The site on coenzyme PQQ synthesis protein D (PqqD) from Actinomycetes posed a mixed chemical problem. Much of it was made of strands carrying methionine, leucine and aromatic side chains, bordered by several arginines and an aspartate. A binder had to cover this greasy surface while accommodating charges of both signs.

Target sequence: MPDLARLDPAFPPVRPSRHVRATVTDDGAMLLDLRGRGRWYALPASGARWWRHLAAGATADQAAEAVAAHYRIDPTRVRADIQAMVADLLSRGLLEIVGRKRRRWWPW

Starting nanobody (VHH, 116 residues): QLQLVESGGGLVQAGGSLRLSCTASGSTELSGWFRQGPGKEREFVAYISWSRGSTYYADSVKGRFTISRDNAKNTLYLQMNSLKSEDTAVYYCAAWSAERPTEGVWGKGTRVTVSS

This is the structural model for those sequences.
């Protein structure tokens, strides 16, 4: 419980999950989850651009900076929107935490 | 609630053509086609953006398949020409909704079999 207050509020170290097949276009991305019934999810153009940078090896923060620069938007606003997206994608298993962190360590 | 119904599949000889259709039962953004061949993972085939109508294709179908949308009929099409045996698959229509942007839907699929 108290450990949550000490976490960096920016971005955890994440990467695309190995069971996701992404089709990324300038107009958006389609994420196919190969687990279970094969659900798919959509990202808008900005999320697709973020995903492209992440999949190419950028950190979540670097990808957010690239999105902010491309659209010439306030980086603080972009980071907030992307933090919400990252939390959602993590909760769906479409992103995974990089490294050996245990699930109990991550708040949820 | 929201249902996608694909049609137009069937048996066709290699080199032939088929046109697939997908009609939605409610308000949605019909966006693309996926397919799943025997023993294979489901894969992307074609996408048409709602906003600009830009089209995108898997490399394996470029130049042979054409995606189009008729918004007045709430219908998505896939024209498939110069069909090959490797195009044999169940083809699924995919839709995305601006009101529910995070999770897409797809229909039951329509089977396409390409014989030699």

All structures and changes in binding described here came from computation, and none was measured. Residues were numbered sequentially along each chain, without an antibody numbering scheme, and every edit was to the binder.

Round 1 combined Y47V, E103F and G104L. In the starting binder, Tyr47 lay against target Met30, Glu103 formed salt bridges with target Arg39 and Arg92, and Gly104 shared a backbone-to-backbone hydrogen bond with target Trp40. By prediction, these edits left the binder holding the target far less tightly, and they were dropped. No reliable bound arrangement emerged. Lost packing, lost charge pairing or crowding at the glycine could each have contributed.

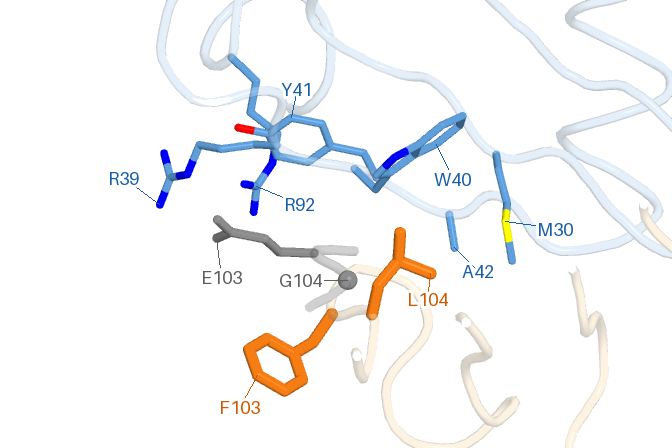
E103F and G104L, with old side chains in gray, new ones in orange, and target Met30, Arg39, Trp40, Tyr41, Ala42 and Arg92 in blue. Throughout, dashed lines are the polar contacts of just the one model drawn; the description keeps to bonds found in a majority of the models.

Round 2 paired A95R with E103W, again on the starting design. Binder Ala95 only grazed target Trp40, while Glu103 paired with the target arginines. Edited this way, the binder was expected to bind much less strongly, so the starting design stayed. The variant could not be placed on the target with confidence. Both edits added bulk and made the binder more positive, plausibly a poor match for a surface bearing arginines.

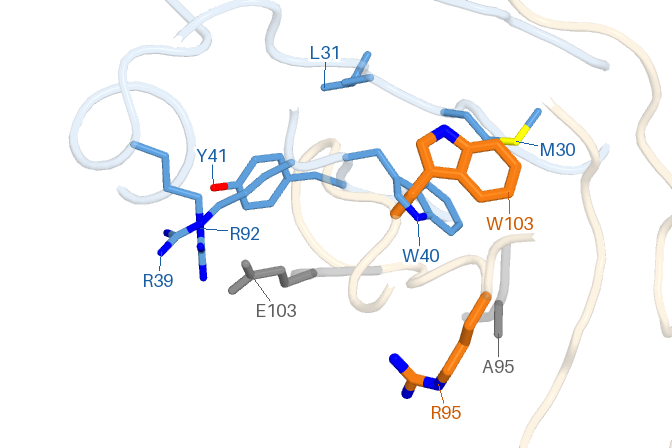
E103W and A95R, overlaid on the earlier design's pose, with target Met30, Leu31, Arg39, Trp40, Tyr41 and Arg92.

Round 3 tried R52K alone, where binder Arg52 formed a salt bridge with target Asp27. As modelled, the edit was close to a non-event for binding and was not kept. Lys52 preserved the salt bridge and also rested against the aspartate, suggesting that either positive side chain could serve.

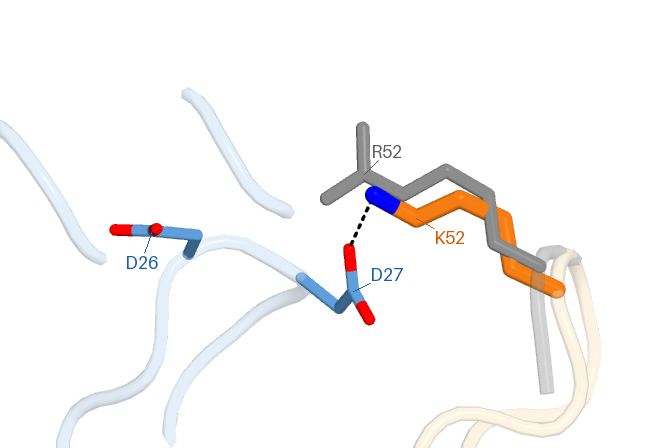
R52K beside target Asp26 and Asp27.

Round 4 made L30Q and T102S. Binder Leu30 had no steady contact with the target, and Thr102 hydrogen-bonded to target Arg92. Given these edits, predicted binding rose, and the variant became the best design so far. Gln30 only brushed target Asp27, but Ser102 made a backbone-to-backbone hydrogen bond with target Ala42. Elsewhere, binder Tyr47 gained packing and a hydrogen bond with target Thr25, and binder Trp96 reached target Met30. Binder Glu103 lost its packing on target Tyr41, and binder Val105 its backbone bond to target Trp40. The smaller serine may have let the loop settle along the target strand, though neither edit was tested alone.

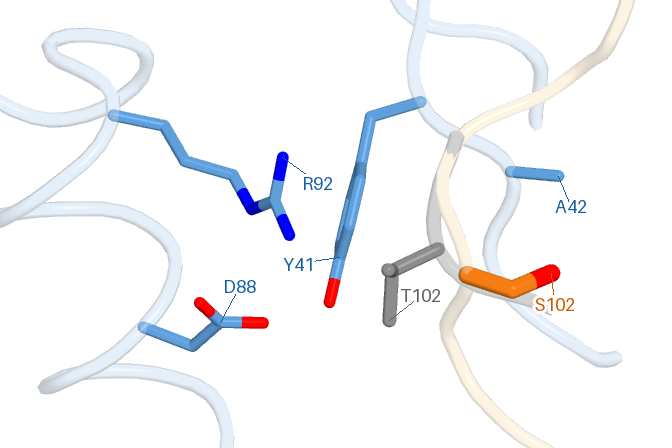
T102S with target Tyr41, Ala42, Asp88 and Arg92.

Round 5 tested G104L by itself, at the binder glycine whose backbone bonded to that of target Trp40. The variant showed far poorer computed binding than the best design so far and was discarded. It had no dependable pose. Glycine permits close backbone approach and unusual backbone angles, and leucine probably interfered with one or the other. This edit alone could have accounted for the result of round 1.

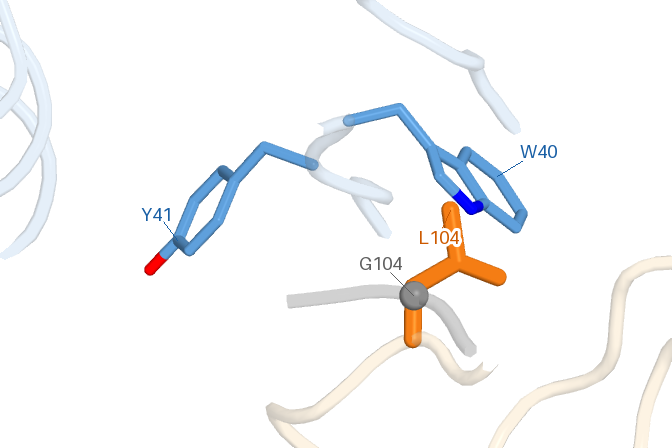
G104L, overlaid on the earlier design's pose, with target Trp40 and Tyr41.

Round 6 isolated E103W, replacing the binder glutamate that bridged to target Arg39 and Arg92. The predicted result was a loss of binding relative to the best design so far, so glutamate stayed. Trp103 lay against target Arg39, Trp40, Tyr41 and Arg92, while binder Arg42 lost touch with target Leu32 and binder Trp106 with target Gly38. Broad aromatic contact apparently could not replace a negative charge beside the arginines.

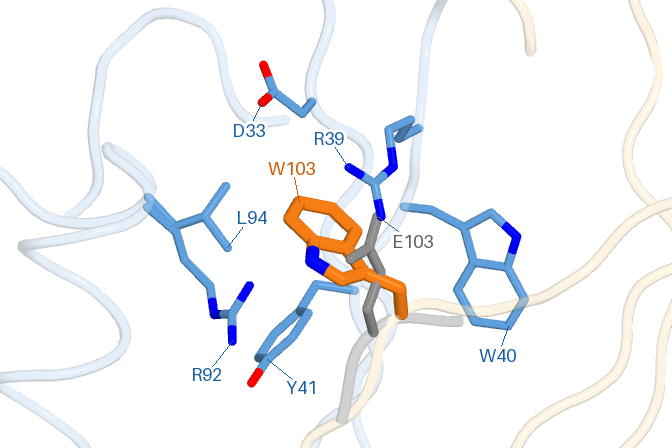
E103W with target Asp33, Arg39, Trp40, Tyr41, Arg92 and Leu94.

Round 7 combined T28V, A98S and the reversion Q30L. Binder Thr28 had no steady partner on the target, while Gln30 and Ala98 grazed target Asp27 and Pro44, respectively. The edits left the binder binding less tightly in the prediction, and none was retained. None of the new residues held a steady target contact. Several contacts reverted to their starting pattern, and binder Tyr47 lost its hydrogen bond to target Thr25. This hinted that Gln30 had contributed in round 4, but the accompanying edits left that uncertain.

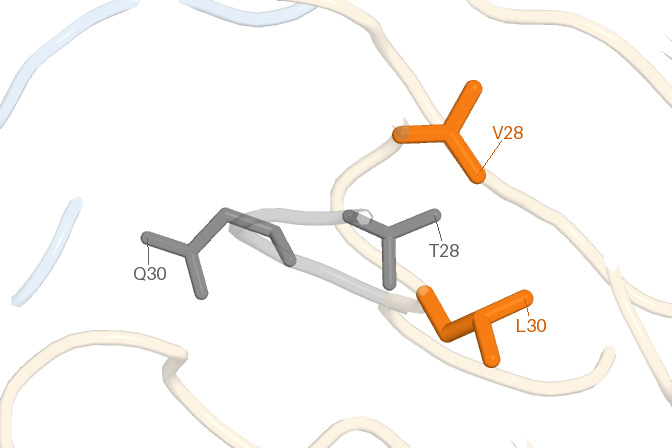
Q30L and T28V, with the old binder overlaid on the new pose and no target residue near enough to draw.

Round 8 made P101G, at a binder proline that sat against target Tyr41, Leu43 and Pro44. With this edit the binder was expected to bind more strongly, and it became the best design so far. Gly101 had no lasting target contact. However, binder Glu103 now packed against target Arg39 and Tyr41, and binder Val105 recovered its backbone bond to target Trp40, although some contacts with target Thr25, Asp27 and Met30 were lost. Freeing the backbone from the proline ring may have helped the neighbouring residues fit.

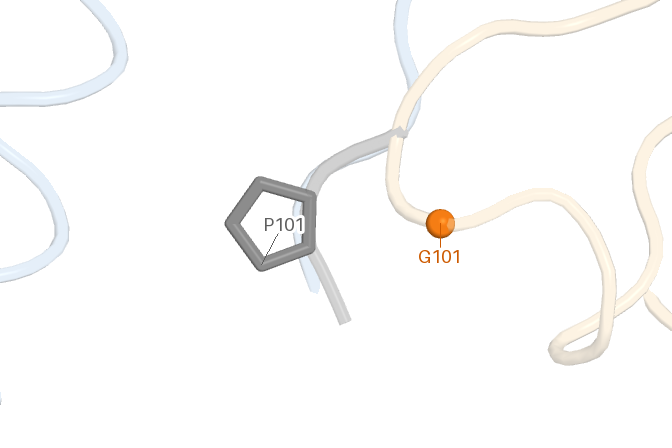
P101G, with the old binder overlaid on the new pose and no target residue within drawing range.

Round 9 paired E103I with G104R. Binder Glu103 then touched target Tyr41 and formed a salt bridge with target Arg39, and Gly104 still bonded to the backbone of target Trp40. Computationally, the pair was a large loss for binding and was set aside. No trustworthy pose was found. The likely causes echoed rounds 5 and 6, with the possible added cost of a positive charge near target Arg39.

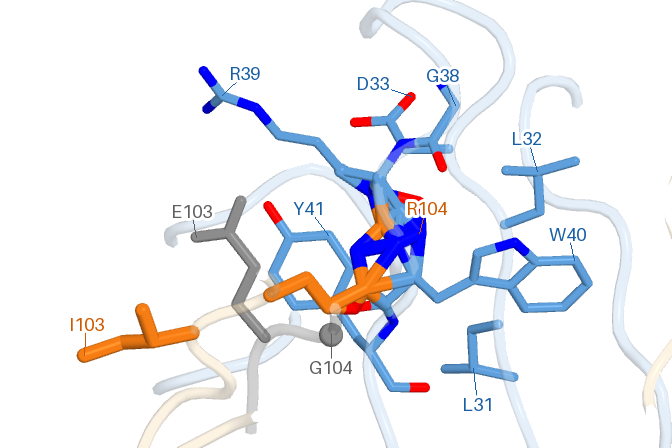
E103I and G104R with target Leu31, Leu32, Asp33, Gly38, Arg39, Trp40 and Tyr41.

Round 10 tried A95W and V105I. Binder Ala95 skimmed target Trp40, to which binder Val105 hydrogen-bonded through its backbone. Predicted binding dropped, and the best design so far stood. Trp95 still only skimmed that tryptophan and Ile105 kept the bond, so the contacts did not explain the drop.

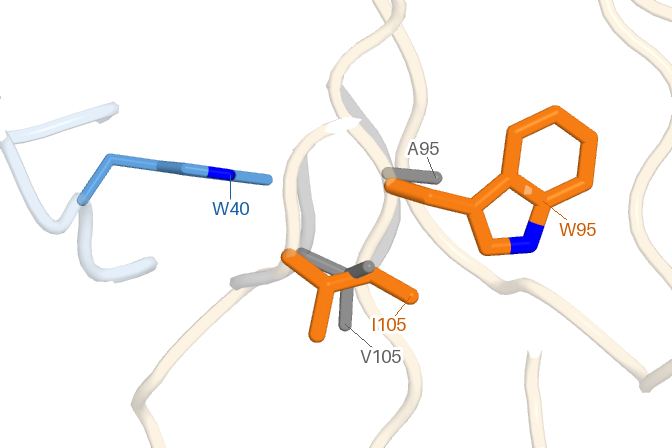
V105I and A95W with target Trp40.

Round 11 combined A94Y and E103L. Binder Ala94 rested on target Trp40, and binder Glu103 engaged target Arg39 and Tyr41. The variant showed much poorer modelled binding and was not carried forward. Its position on the target was too uncertain to assign contacts. Leucine could not form the salt bridge, and tyrosine may have been too large for the space beside the target tryptophan.

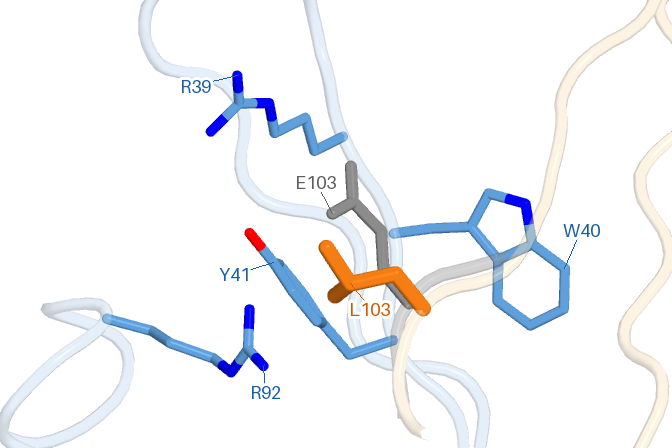
E103L, overlaid on the earlier design's pose, with target Arg39, Trp40, Tyr41 and Arg92.

Round 12 returned to R52K, now in a design where binder Arg52 scarcely reached target Asp27. For predicted binding, the result was rough parity with the best design so far, and arginine remained. Lys52 packed against the aspartate and formed a salt bridge with it. That pairing seemed to add little, perhaps because water competes well for surface charges.

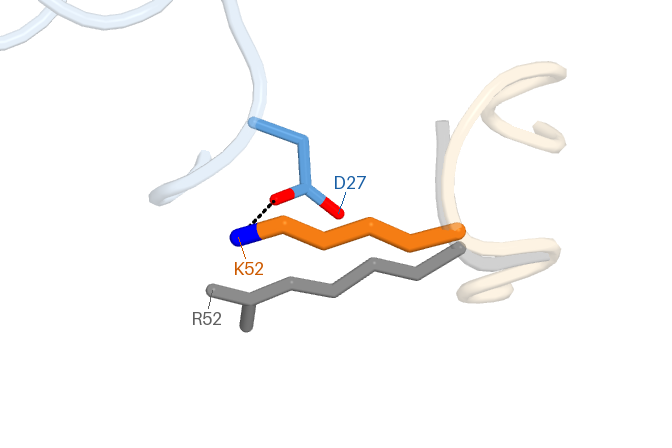
R52K beside target Asp27.

Round 13 made W96T, where binder Trp96 lay against target Trp40 and Ala42. According to the prediction, the edit left the binder gripping the target more tightly, and it joined the best design so far. Thr96 still packed on target Trp40. Binder Glu103 regained its salt bridge with target Arg92 while losing packing on target Arg39, and binder Phe44 and Tyr56 regained contact with target Met30 and Asp27, respectively. A smaller side chain here probably let the wider interface seat better.

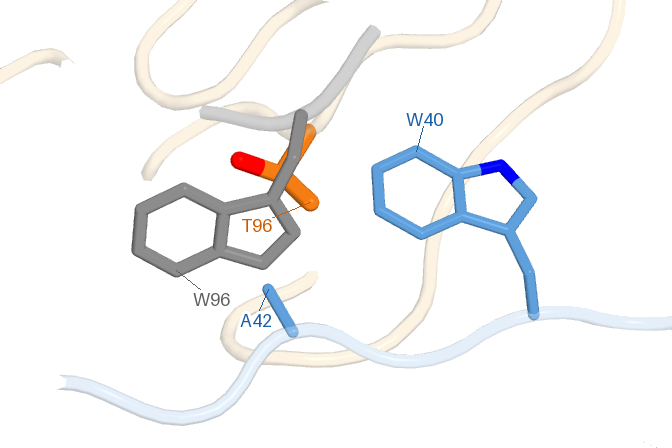
W96T with target Trp40 and Ala42.

Round 14 combined T28I, S49N and R52K. Binder Thr28 had no steady target contact, whereas Ser49 hydrogen-bonded to target Asp27 and Arg52 formed a salt bridge with it. So edited, the binder was predicted to bind more strongly, and all three edits were kept. Ile28 found no steady partner, Lys52 maintained the salt bridge, and Asn49 bonded to the backbone of target Asp27. Binder Tyr47 also bonded to that backbone, and binder Gln30 to the backbone of target Leu43. Binder Tyr56 traded target Asp27 for Thr23, and the Glu103 bridge to target Arg92 was lost. Since R52K alone had been neutral, the new backbone bonds offered a plausible explanation, but no single edit could be credited.

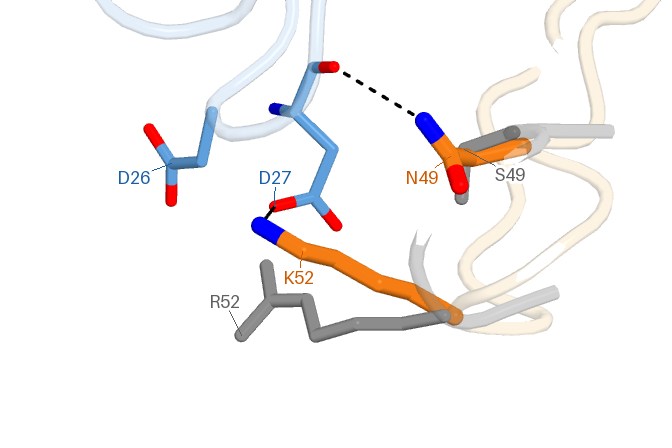
S49N and R52K with target Asp26 and Asp27.

Round 15 paired A95G with S102K. Binder Ala95 lightly touched target Trp40, and binder Ser102 was paired backbone to backbone with target Ala42. In the calculation, the pair made little difference to binding and was not adopted. Both contacts persisted, consistent with a bond at position 102 that did not require the serine side chain.

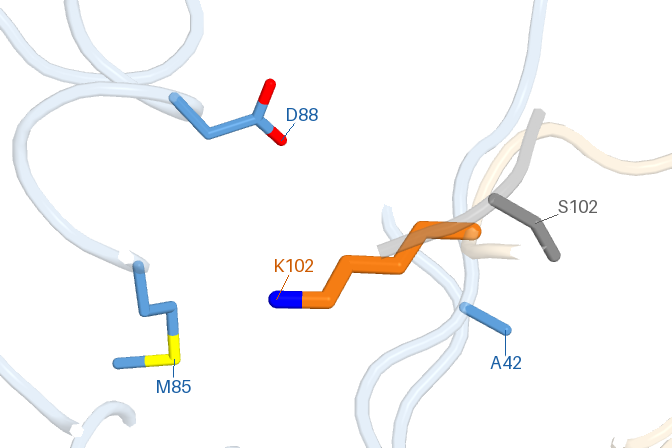
S102K with target Ala42, Met85 and Asp88.

Round 16 tried S31L, at a binder serine in only glancing contact with target Met30. Computed binding fell steeply, so serine stayed. Leu31 made no steady target contact. The hydrogen bonds from binder Gln30, Tyr47 and Asn49 to the target backbone all disappeared, although binder Tyr56 returned to target Asp27 and binder Arg42 to target Leu32. The larger side chain may have displaced its neighbours, which would explain how a marginal contact position could matter so much.

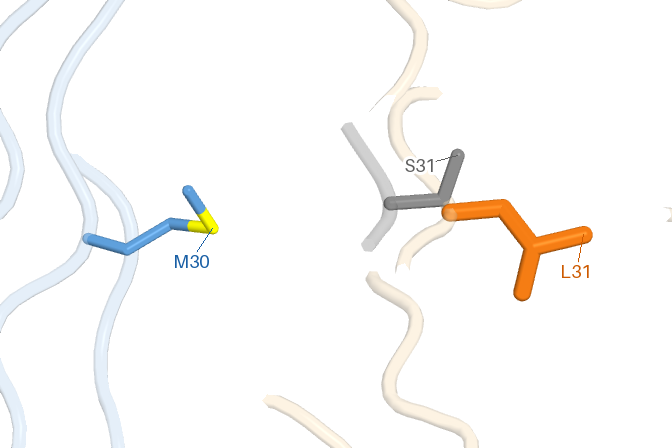
S31L with target Met30.

Round 17 made V105Y, where binder Val105 bonded through its backbone to target Trp40. The variant showed essentially unchanged predicted binding, and valine was retained. Tyr105 made the same bond, suggesting that this position contributed mainly through its backbone.

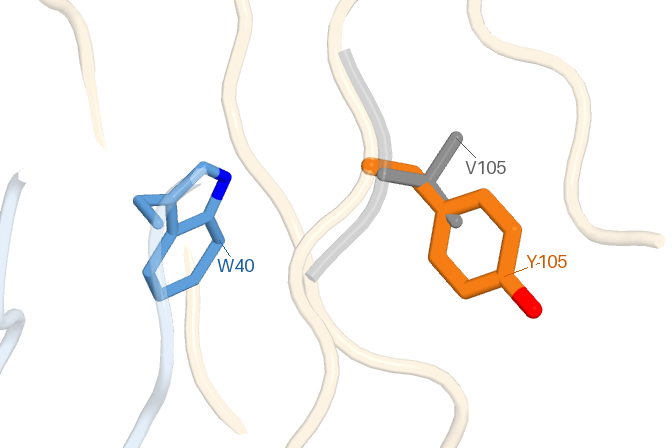
V105Y with target Trp40.

Round 18 combined Y56M, A94I and V105L. Binder Tyr56 lay across target Thr23 and Thr25, while binder Ala94 and Val105 both met target Trp40. The predicted result was a large loss of binding relative to the best design so far, and the edits were dropped. Each new residue kept its predecessor's contacts, and binder Trp106 gained packing on target Gly38, but binder Tyr47 and Asn49 lost their bonds to the backbone of target Asp27. Extra bulk at position 94 or loss of the ring at 56 may have shifted the fit; their effects could not be separated.

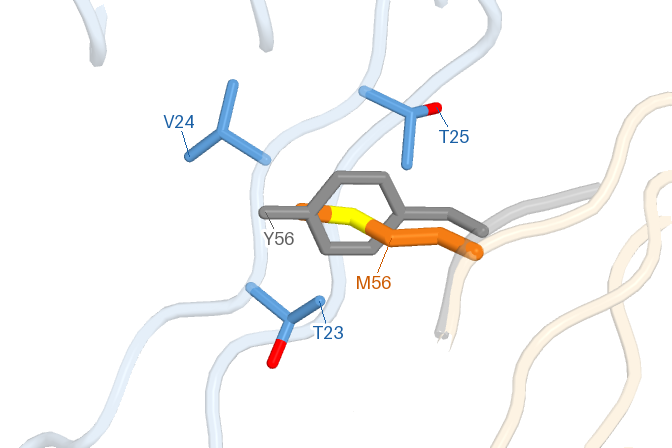
Y56M with target Thr23, Val24 and Thr25.

The best design overall came from round 14 and carried T28I, L30Q, S49N, R52K, W96T, P101G and T102S. It was predicted to bind far better than the start, with a confidently modelled interface.

Final sequence: QLQLVESGGGLVQAGGSLRLSCTASGSIEQSGWFRQGPGKEREFVAYINWSKGSTYYADSVKGRFTISRDNAKNTLYLQMNSLKSEDTAVYYCAATSAERGSEGVWGKGTRVTVSS

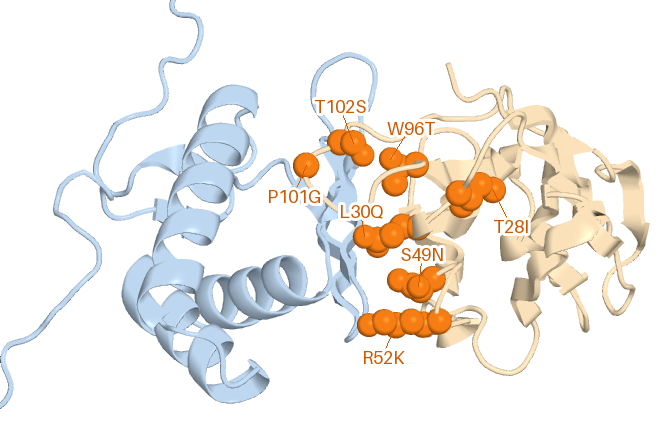
The whole final complex, with the target in pale blue, the binder in pale orange and side chains that differ from the start as orange spheres.

The predictions favored a binder that laid the backbone of residues 102, 104 and 105 against target Trp40 and Ala42, with glycine at 104 and glutamate at 103 facing target Arg39. Compact binder residues suited the surroundings: alanine at 94, threonine at 96 and glycine at 101. Positions 102 and 105 tolerated lysine and tyrosine, respectively. Binder aromatics Phe34, Phe44, Tyr47 and Trp106 covered target Met30, Leu32 and Trp40, binder Tyr56 covered target Thr23 and Thr25, and binder Glu41 paired with target Arg21, though none of these was tested alone. Around target Asp27, the favored design offered hydrogen bonds from binder Tyr47, Asn49 and Ser54, with a positive side chain at 52.

The predictions disfavored replacing binder Gly104 with a bulky residue, trading Glu103 for a hydrophobic one, and putting leucine at 31. Larger residues at 94 and 95 also fared poorly, though only ever tested alongside other edits. On this site, keeping backbone hydrogen bonds and the glutamate's charge pairing appeared to count for more than adding hydrophobic bulk.